# Reading a nanobody interface on a putative lumazine-binding protein

The target is a putative lumazine-binding protein from Endozoicomonadaceae, and the sequence used here may be just one domain of it. The nanobody's site spans a helix face, neighbouring strands and several loops.

Target sequence: MSELASIEQLTTDYFRSLHEGDLETIRRLYHPACMLMCGDGRDINTMTMAQYLEVVSERVPPKEAGQPLFGSVVSIDLAGSETAMVKVNSAVQPRFFEDYLTLAKEAGAWKIVAKVYRVISS

Starting nanobody: QVQLQESGGGLVQAGGSLRLSCAASGGTDGIVNMAWFRQAPGKAREFAAGILVQFGLTDYEDSVKGRFTISRDNAKNTMYLQMNSLKPEDTAVYYCAAITVSSLISTVLSPENGYWGKGTQVTVSS

Modelled complex:
Amino acid sequence: MSELASIEQLTTDYFRSLHEGDLETIRRLYHPACMLMCGDGRDINTMTMAQYLEVVSERVPPKEAGQPLFGSVVSIDLAGSETAMVKVNSAVQPRFFEDYLTLAKEAGAWKIVAKVYRVISS
Amino acid sequence: QVQLQESGGGLVQAGGSLRLSCAASGGTDGIVNMAWFRQAPGKAREFAAGILVQFGLTDYEDSVKGRFTISRDNAKNTMYLQMNSLKPEDTAVYYCAAITVSSLISTVLSPENGYWGKGTQVTVSS
């Protein structure tokens, strides 16, 4: 499987895991040291993976709330065969996101090592 | 603006099949997902099936899983819902819905938000 194909598979797993609130898949896709950061133009809000998993575990998943599956890849930027950046659009309605997913390979598996995102507002 | 037009509704006996179509026109290049919602008399509009345009990844409400199949013809910008083994409780108005990159909004997809067709009636007689 090419690096591009492997990253595309990671993104489809990412969209479904968000949709279903699938903690097992989230633990597989994210590196344990991953930090999530969201800027709103005034502050940068941060989460560790432990905090993120807690947030996901406590909310009603989009699927259970009757929301449609949502996600698209905007761009994939490969830096060699072991580092990448992926921009995606994702949702946990009513919030829609632009996510920058920084990826690195660990033992042959792509992992999300940083997630910097914004909430889209109208 | 995206315009959505449903067709293929009608009256069918329980156990029968119908195939719904939703043709998308207008600014369709930015469609992220398409979905079928349904509304039975006196009930809220409920998600039934959805598809991600970019990857063809599908999702179904549990009560229709295994009986309904969503698909899309990218060349025609047309989504389909194949409904098999229909039951009287499947009787509803079926609505096509879409979210585009340009229509990303902060509210839940509802009749007042997003792009919706006018709906097509499906009636399943016992």

The structures and binding outcomes below are all computer predictions, resting on a model's view of the interface rather than on measurement. Numbering is sequential along each chain and follows no antibody scheme.

In the starting model, the nanobody gathers around the target loop carrying P68, L69 and F70. CDR2 also reaches target V73 and the helical residues T12, R16, H19 and K63, while CDR3 covers target F70 and F96. Each mutant is compared with the parent sequence, meaning the best design so far.

## CDR2 along the helix and strand

The binder is first modified through T58Y, and its predicted affinity falls. Position 58 hydrogen-bonds to target R16 through its backbone, with either threonine or tyrosine in place. The ring adds no contact, and the contacts do not explain the decline.

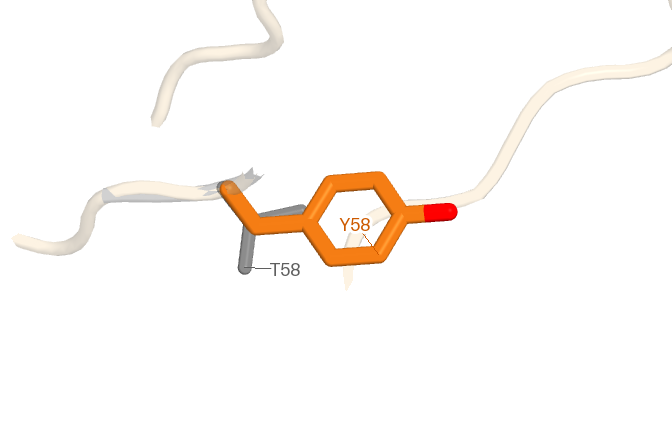
Close-up of T58Y, with the old side chain gray and the new one orange; target residues, blue in other close-ups, are too distant to be drawn. Only one of the repeated predictions is pictured each time, with dashes for its possible hydrogen bonds; the description keeps to bonds found in a majority of the models.

Introduced into the binder, Q54L gives a predicted affinity that is badly compromised. Glutamine lies against target S72 and V73 and hydrogen-bonds to the V73 backbone, whereas leucine keeps only the V73 packing. Elsewhere, binder L57 trades target R16 for T12, and binder V108 meets target P94. The likely cost is the hydrogen bond, which a leucine side chain cannot make.

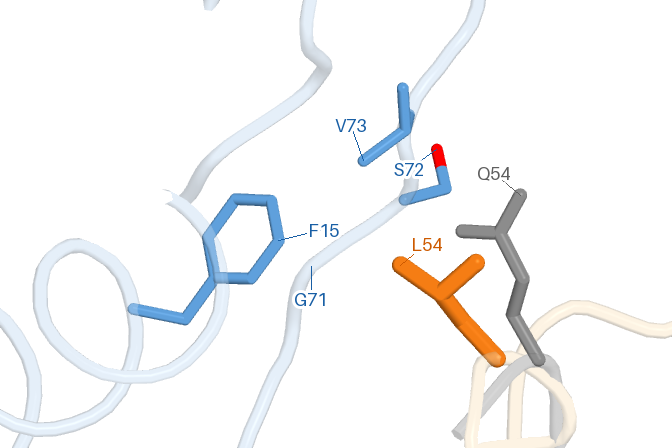
Q54L beside target F15, G71, S72 and V73.

## CDR3 near the target's C-terminus

Predicted binding for the S106G mutant is stronger than for the parent sequence. Serine only grazes target S122, and glycine only grazes S121 and S122. The gains appear further along CDR3, where V108 settles against target P94 and L109 against target P68. Glycine allows backbone angles that other residues disfavor, which may help the loop seat itself. S106G is carried forward.

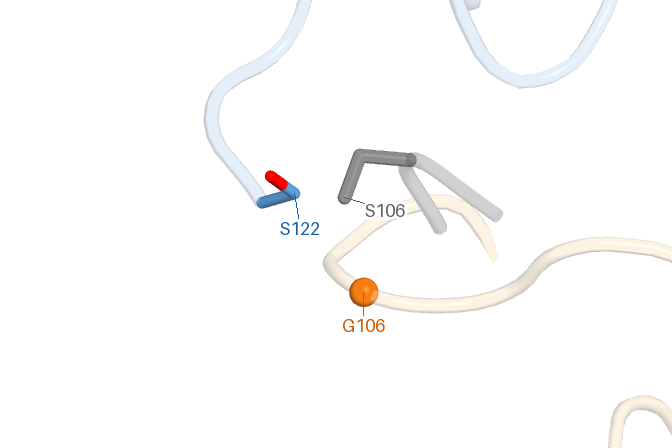
S106G near target S122, with the old binder laid onto the new pose.

## CDR2 and CDR1 around target F70

With L52I in CDR2, the binder's modelled affinity falls sharply. Isoleucine keeps leucine's contacts with target L69, F70 and G71 and adds F15, while binder N33 gains target F70. However, binder V32 loses target G71, and binder Q54 loses target S72. Branching next to the backbone may nudge these neighbours out of place.

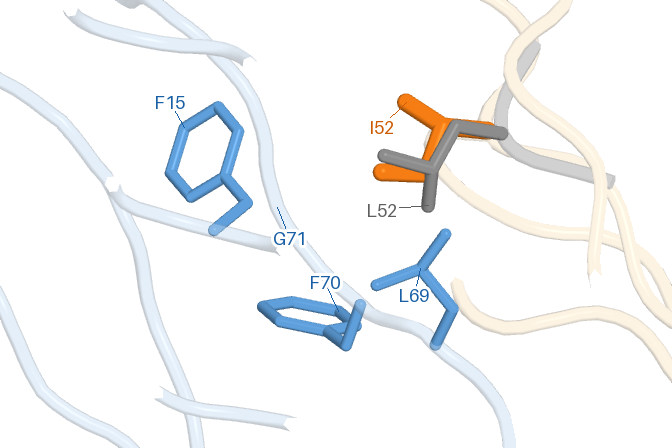
L52I among target F15, L69, F70 and G71.

Placed in CDR1, V32L gives a much weaker computed affinity. Valine touches both F70 and G71 of the target, but leucine touches only F70. The shorter side chain seems to fit this stretch of loop in a way the longer one cannot.

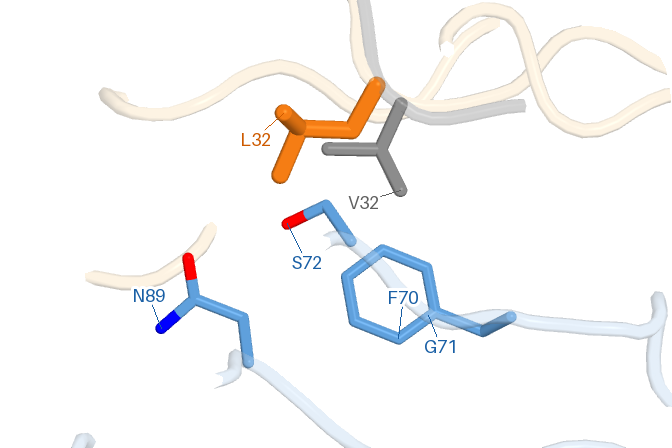
V32L with target F70, G71, S72 and N89.

## CDR2 side chains from target V73 to K63

Binding of the F55G mutant is predicted to be far weaker than that of the parent sequence. The phenylalanine ring spans target E8 and T12 on the helix and V73 on the strand, while glycine makes no lasting contact. Binder L52 picks up target F15, but binder F37 loses target P68. Removing the broad surface that bridges helix and strand probably accounts for the drop.

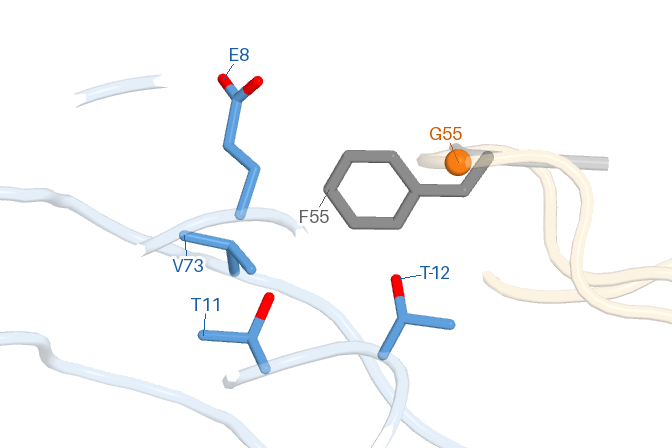
F55G with target E8, T11, T12 and V73.

When the binder is changed through D59E, its expected affinity drops steeply. Aspartate hydrogen-bonds to target H19, forms a salt bridge with K63 and rests against L69, despite the like charge of E20 nearby. Glutamate, still near E20, keeps the K63 and L69 interactions and adds a salt bridge to R16, but it touches H19 without the hydrogen bond.

The backbone bond from binder Y60 to target K63 also goes, as does the packing of binder V108 and L109 against target P94 and P68. One extra methylene apparently upsets a closely spaced polar network, even with the charge preserved.

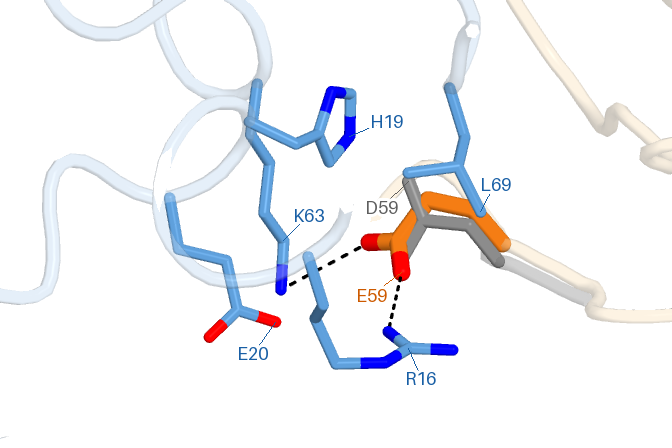
D59E among target R16, H19, E20, K63 and L69.

Introducing Q54G leaves predicted affinity severely reduced. Glycine gives up the packing with target S72 and V73 along with the hydrogen bond. Binder V32 loses target G71 and binder F55 loses target T12, although binder L104 gains target N89. Both leucine and glycine remove the bond to the V73 backbone, which strengthens the case that the glutamine amide matters.

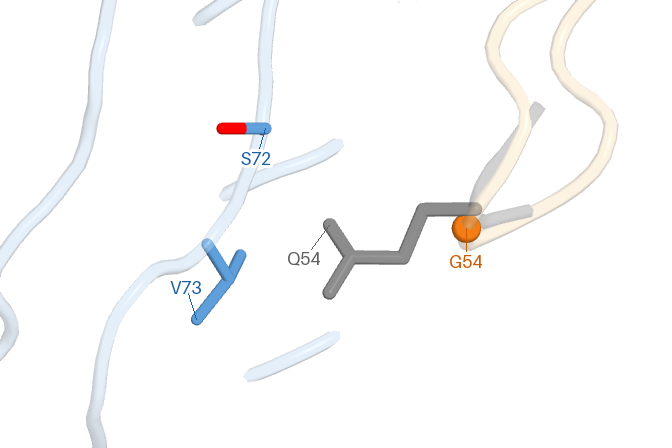
Q54G beside target S72 and V73.

## CDR3 beside target Q93, P94 and F96

Modelled binding strength for the T107Y mutant is lower than for the parent sequence. Threonine just brushes target F96, and tyrosine brushes Q93, P94 and F96 without packing firmly against any. These slight contacts offer no clear reason for the loss.

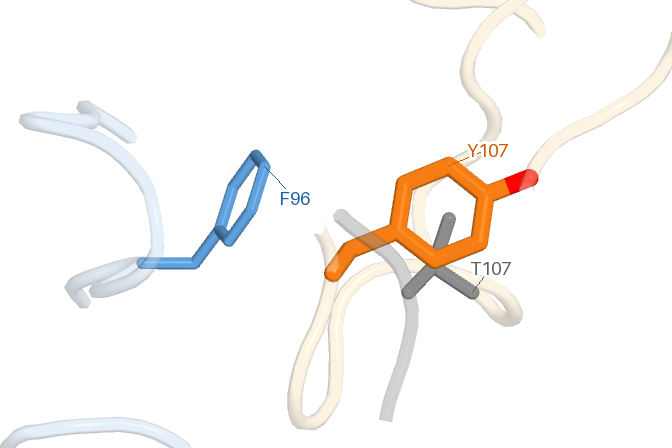
T107Y near target F96.

Through G106Y, the binder loses predicted affinity. Where glycine skims target S121 and S122, tyrosine skims Q93, P94, F96 and S121, with no firm contact in return for its bulk. Since glycine outperforms both serine and tyrosine, small size or backbone freedom may be what counts here.

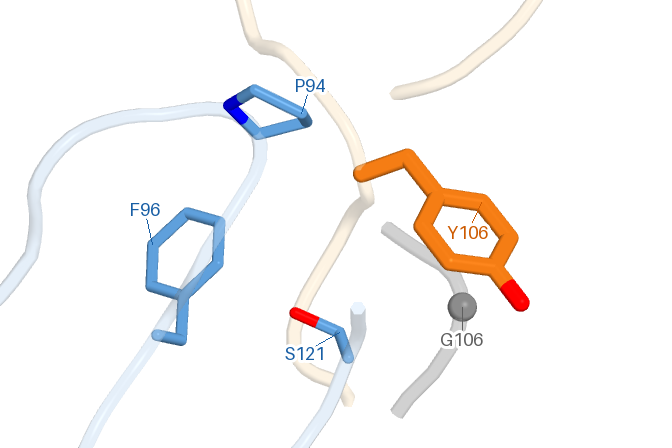
G106Y with target P94, F96 and S121, with the old binder laid onto the new pose.

The L109F replacement gives a computed affinity that is greatly diminished. Leucine sits against target P68, and its backbone hydrogen-bonds to target Q93. Phenylalanine holds neither interaction, and binder V32 also loses target G71. The larger, flat ring may be unable to occupy leucine's space, displacing this part of CDR3.

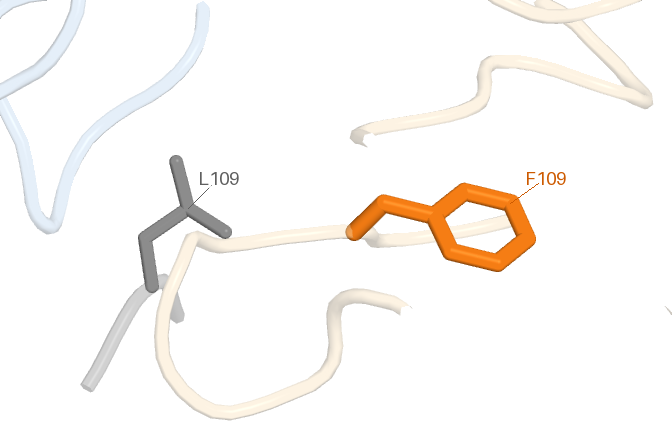
L109F, with the old binder laid onto the new pose and no target residue near enough to draw.

## CDR2 facing target H19 and K63

Predicted binding for the D59S mutant is far below that of the parent sequence. The model cannot place this mutant reliably, so its contacts are unknown. Serine is short and neutral, and presumably cannot replace aspartate's combined hold on target H19 and K63.

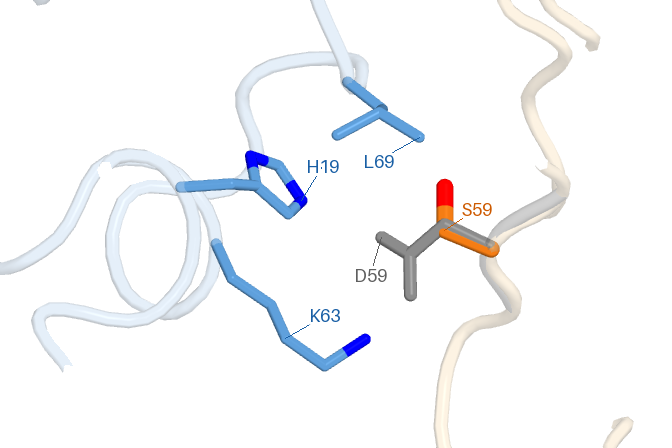
D59S laid onto the parent's pose, with target H19, K63 and L69.

With D59H, the binder's expected affinity falls a long way. Again, no trustworthy bound arrangement emerges. Histidine can form hydrogen bonds, but its bulk and lack of negative charge probably make it a poor partner for target K63.

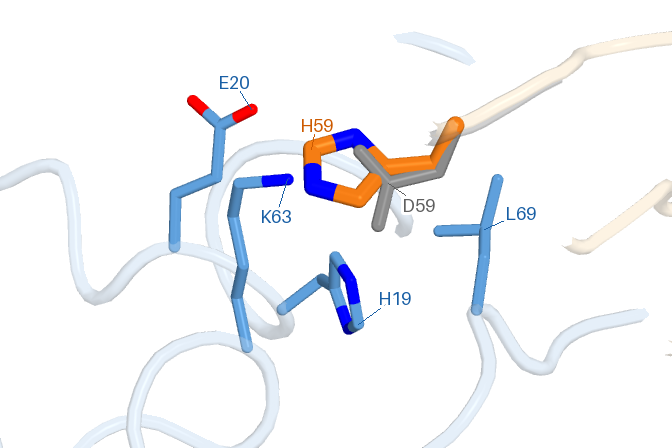
D59H laid onto the parent's pose, with target H19, E20, K63 and L69.

Introduced at the same position, D59K gives a heavily compromised predicted affinity. Its placement on the target is also uncertain. Lysine could in principle pair with target E20, but it would bring positive charge toward R16 and K63. Together with D59E, these mutants suggest that the site needs both aspartate's charge and its short reach.

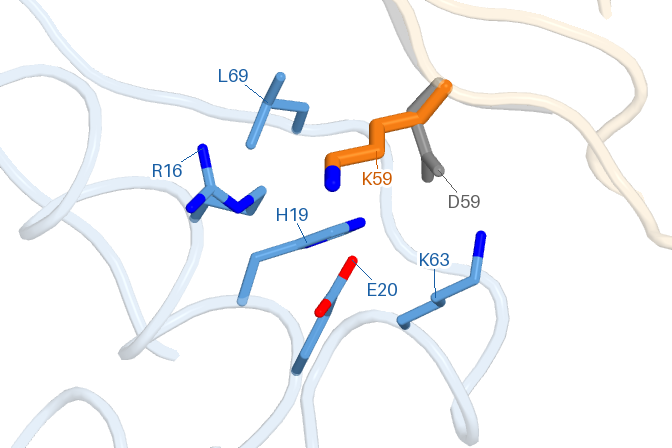
D59K laid onto the parent's pose, with target R16, H19, E20, K63 and L69.

## The base of CDR3

Computed binding strength for the I99M mutant is higher than for the parent sequence. Methionine keeps isoleucine's contacts with target F70 and F96 and also reaches P68. Further along, binder I105 now lies against target I120 and S121, and binder G106 forms a backbone-to-backbone hydrogen bond with target P94. A longer, flexible nonpolar chain plausibly fits better among these rings and lets CDR3 settle. I99M joins S106G in the parent sequence.

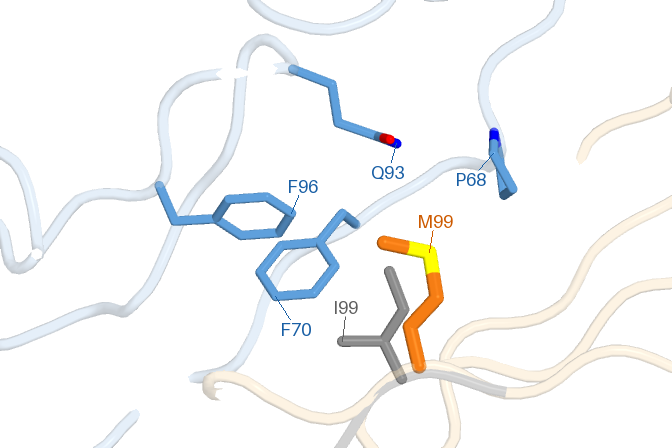
I99M among target P68, F70, Q93 and F96.

When the binder is modified through T100A, its predicted affinity holds about steady. Threonine makes only glancing contact with target F70, and alanine has no persistent contact, while binder L57 loses target T12. The threonine side chain appears to contribute little, and the replacement is not kept.

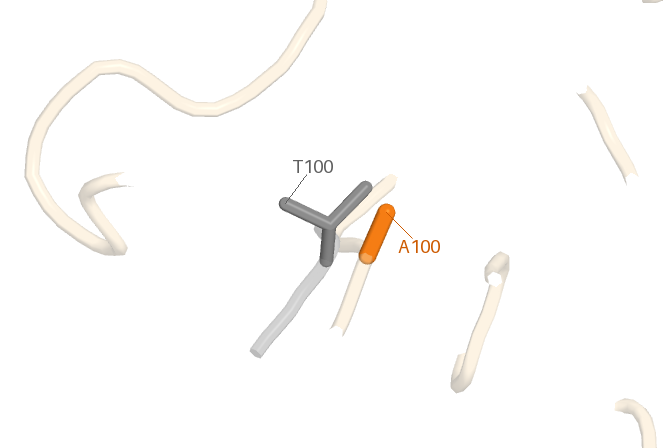
T100A, with no target residue close enough to be drawn.

## CDR2 between the helix and target L69

Introduced into CDR2, L57F gives a modelled affinity that is sharply reduced. Leucine nestles among target T12, R16 and L69, whereas phenylalanine retains only T12. Framework residue F47 also loses target G66. The rigid ring seems ill suited to the space between helix and loop.

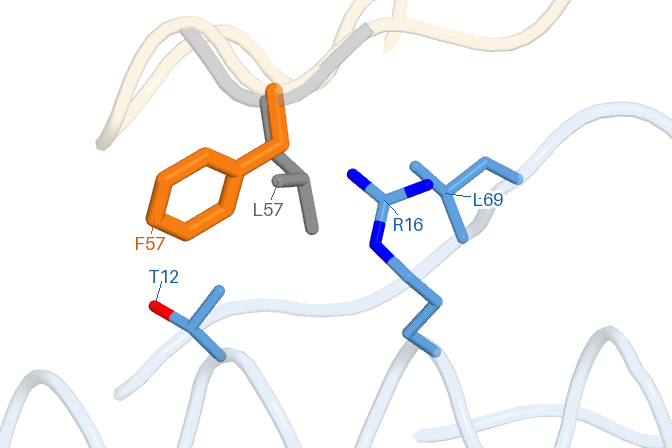
L57F with target T12, R16 and L69.

## The interface as a whole

The best design is I99M/S106G, which is predicted to bind far better than the starting nanobody.

Final sequence: QVQLQESGGGLVQAGGSLRLSCAASGGTDGIVNMAWFRQAPGKAREFAAGILVQFGLTDYEDSVKGRFTISRDNAKNTMYLQMNSLKPEDTAVYYCAAMTVSSLIGTVLSPENGYWGKGTQVTVSS

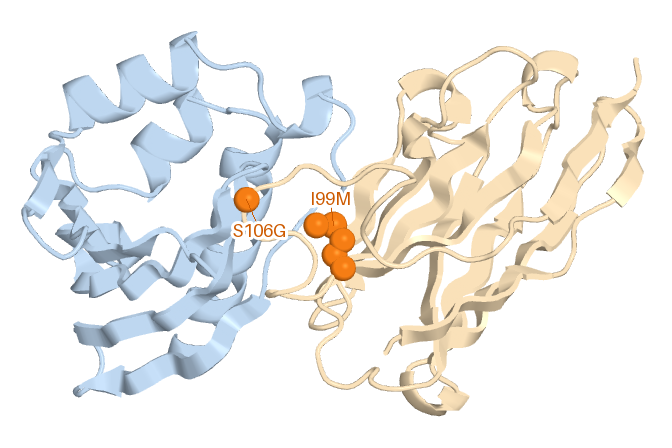
The whole final complex, with the target pale blue, the binder pale orange and the replacements I99M and S106G marked by orange spheres.

The predictions favor closely fitted nonpolar side chains around the target's P68 to G71 loop: valine at binder position 32, leucines at 52, 57 and 109, and methionine at 99. Binder N33, A35, F37 and F47 also contact this loop, though none is tested here. Toward the target helix and strand, the model prefers the broad ring of binder F55.

The favored polar anchors are binder Q54, bonding to the backbone of target V73, and binder D59, engaging target H19 and K63. In CDR3, glycine is preferred at 106, probably because it helps neighbouring residues reach the target.

The predictions argue against changing either polar anchor, removing the ring at 55, or placing tyrosine at 58, 106 or 107. They also discourage apparently conservative swaps at 32, 52, 57 and 109, where this target seems to need a particular shape as well as a nonpolar surface.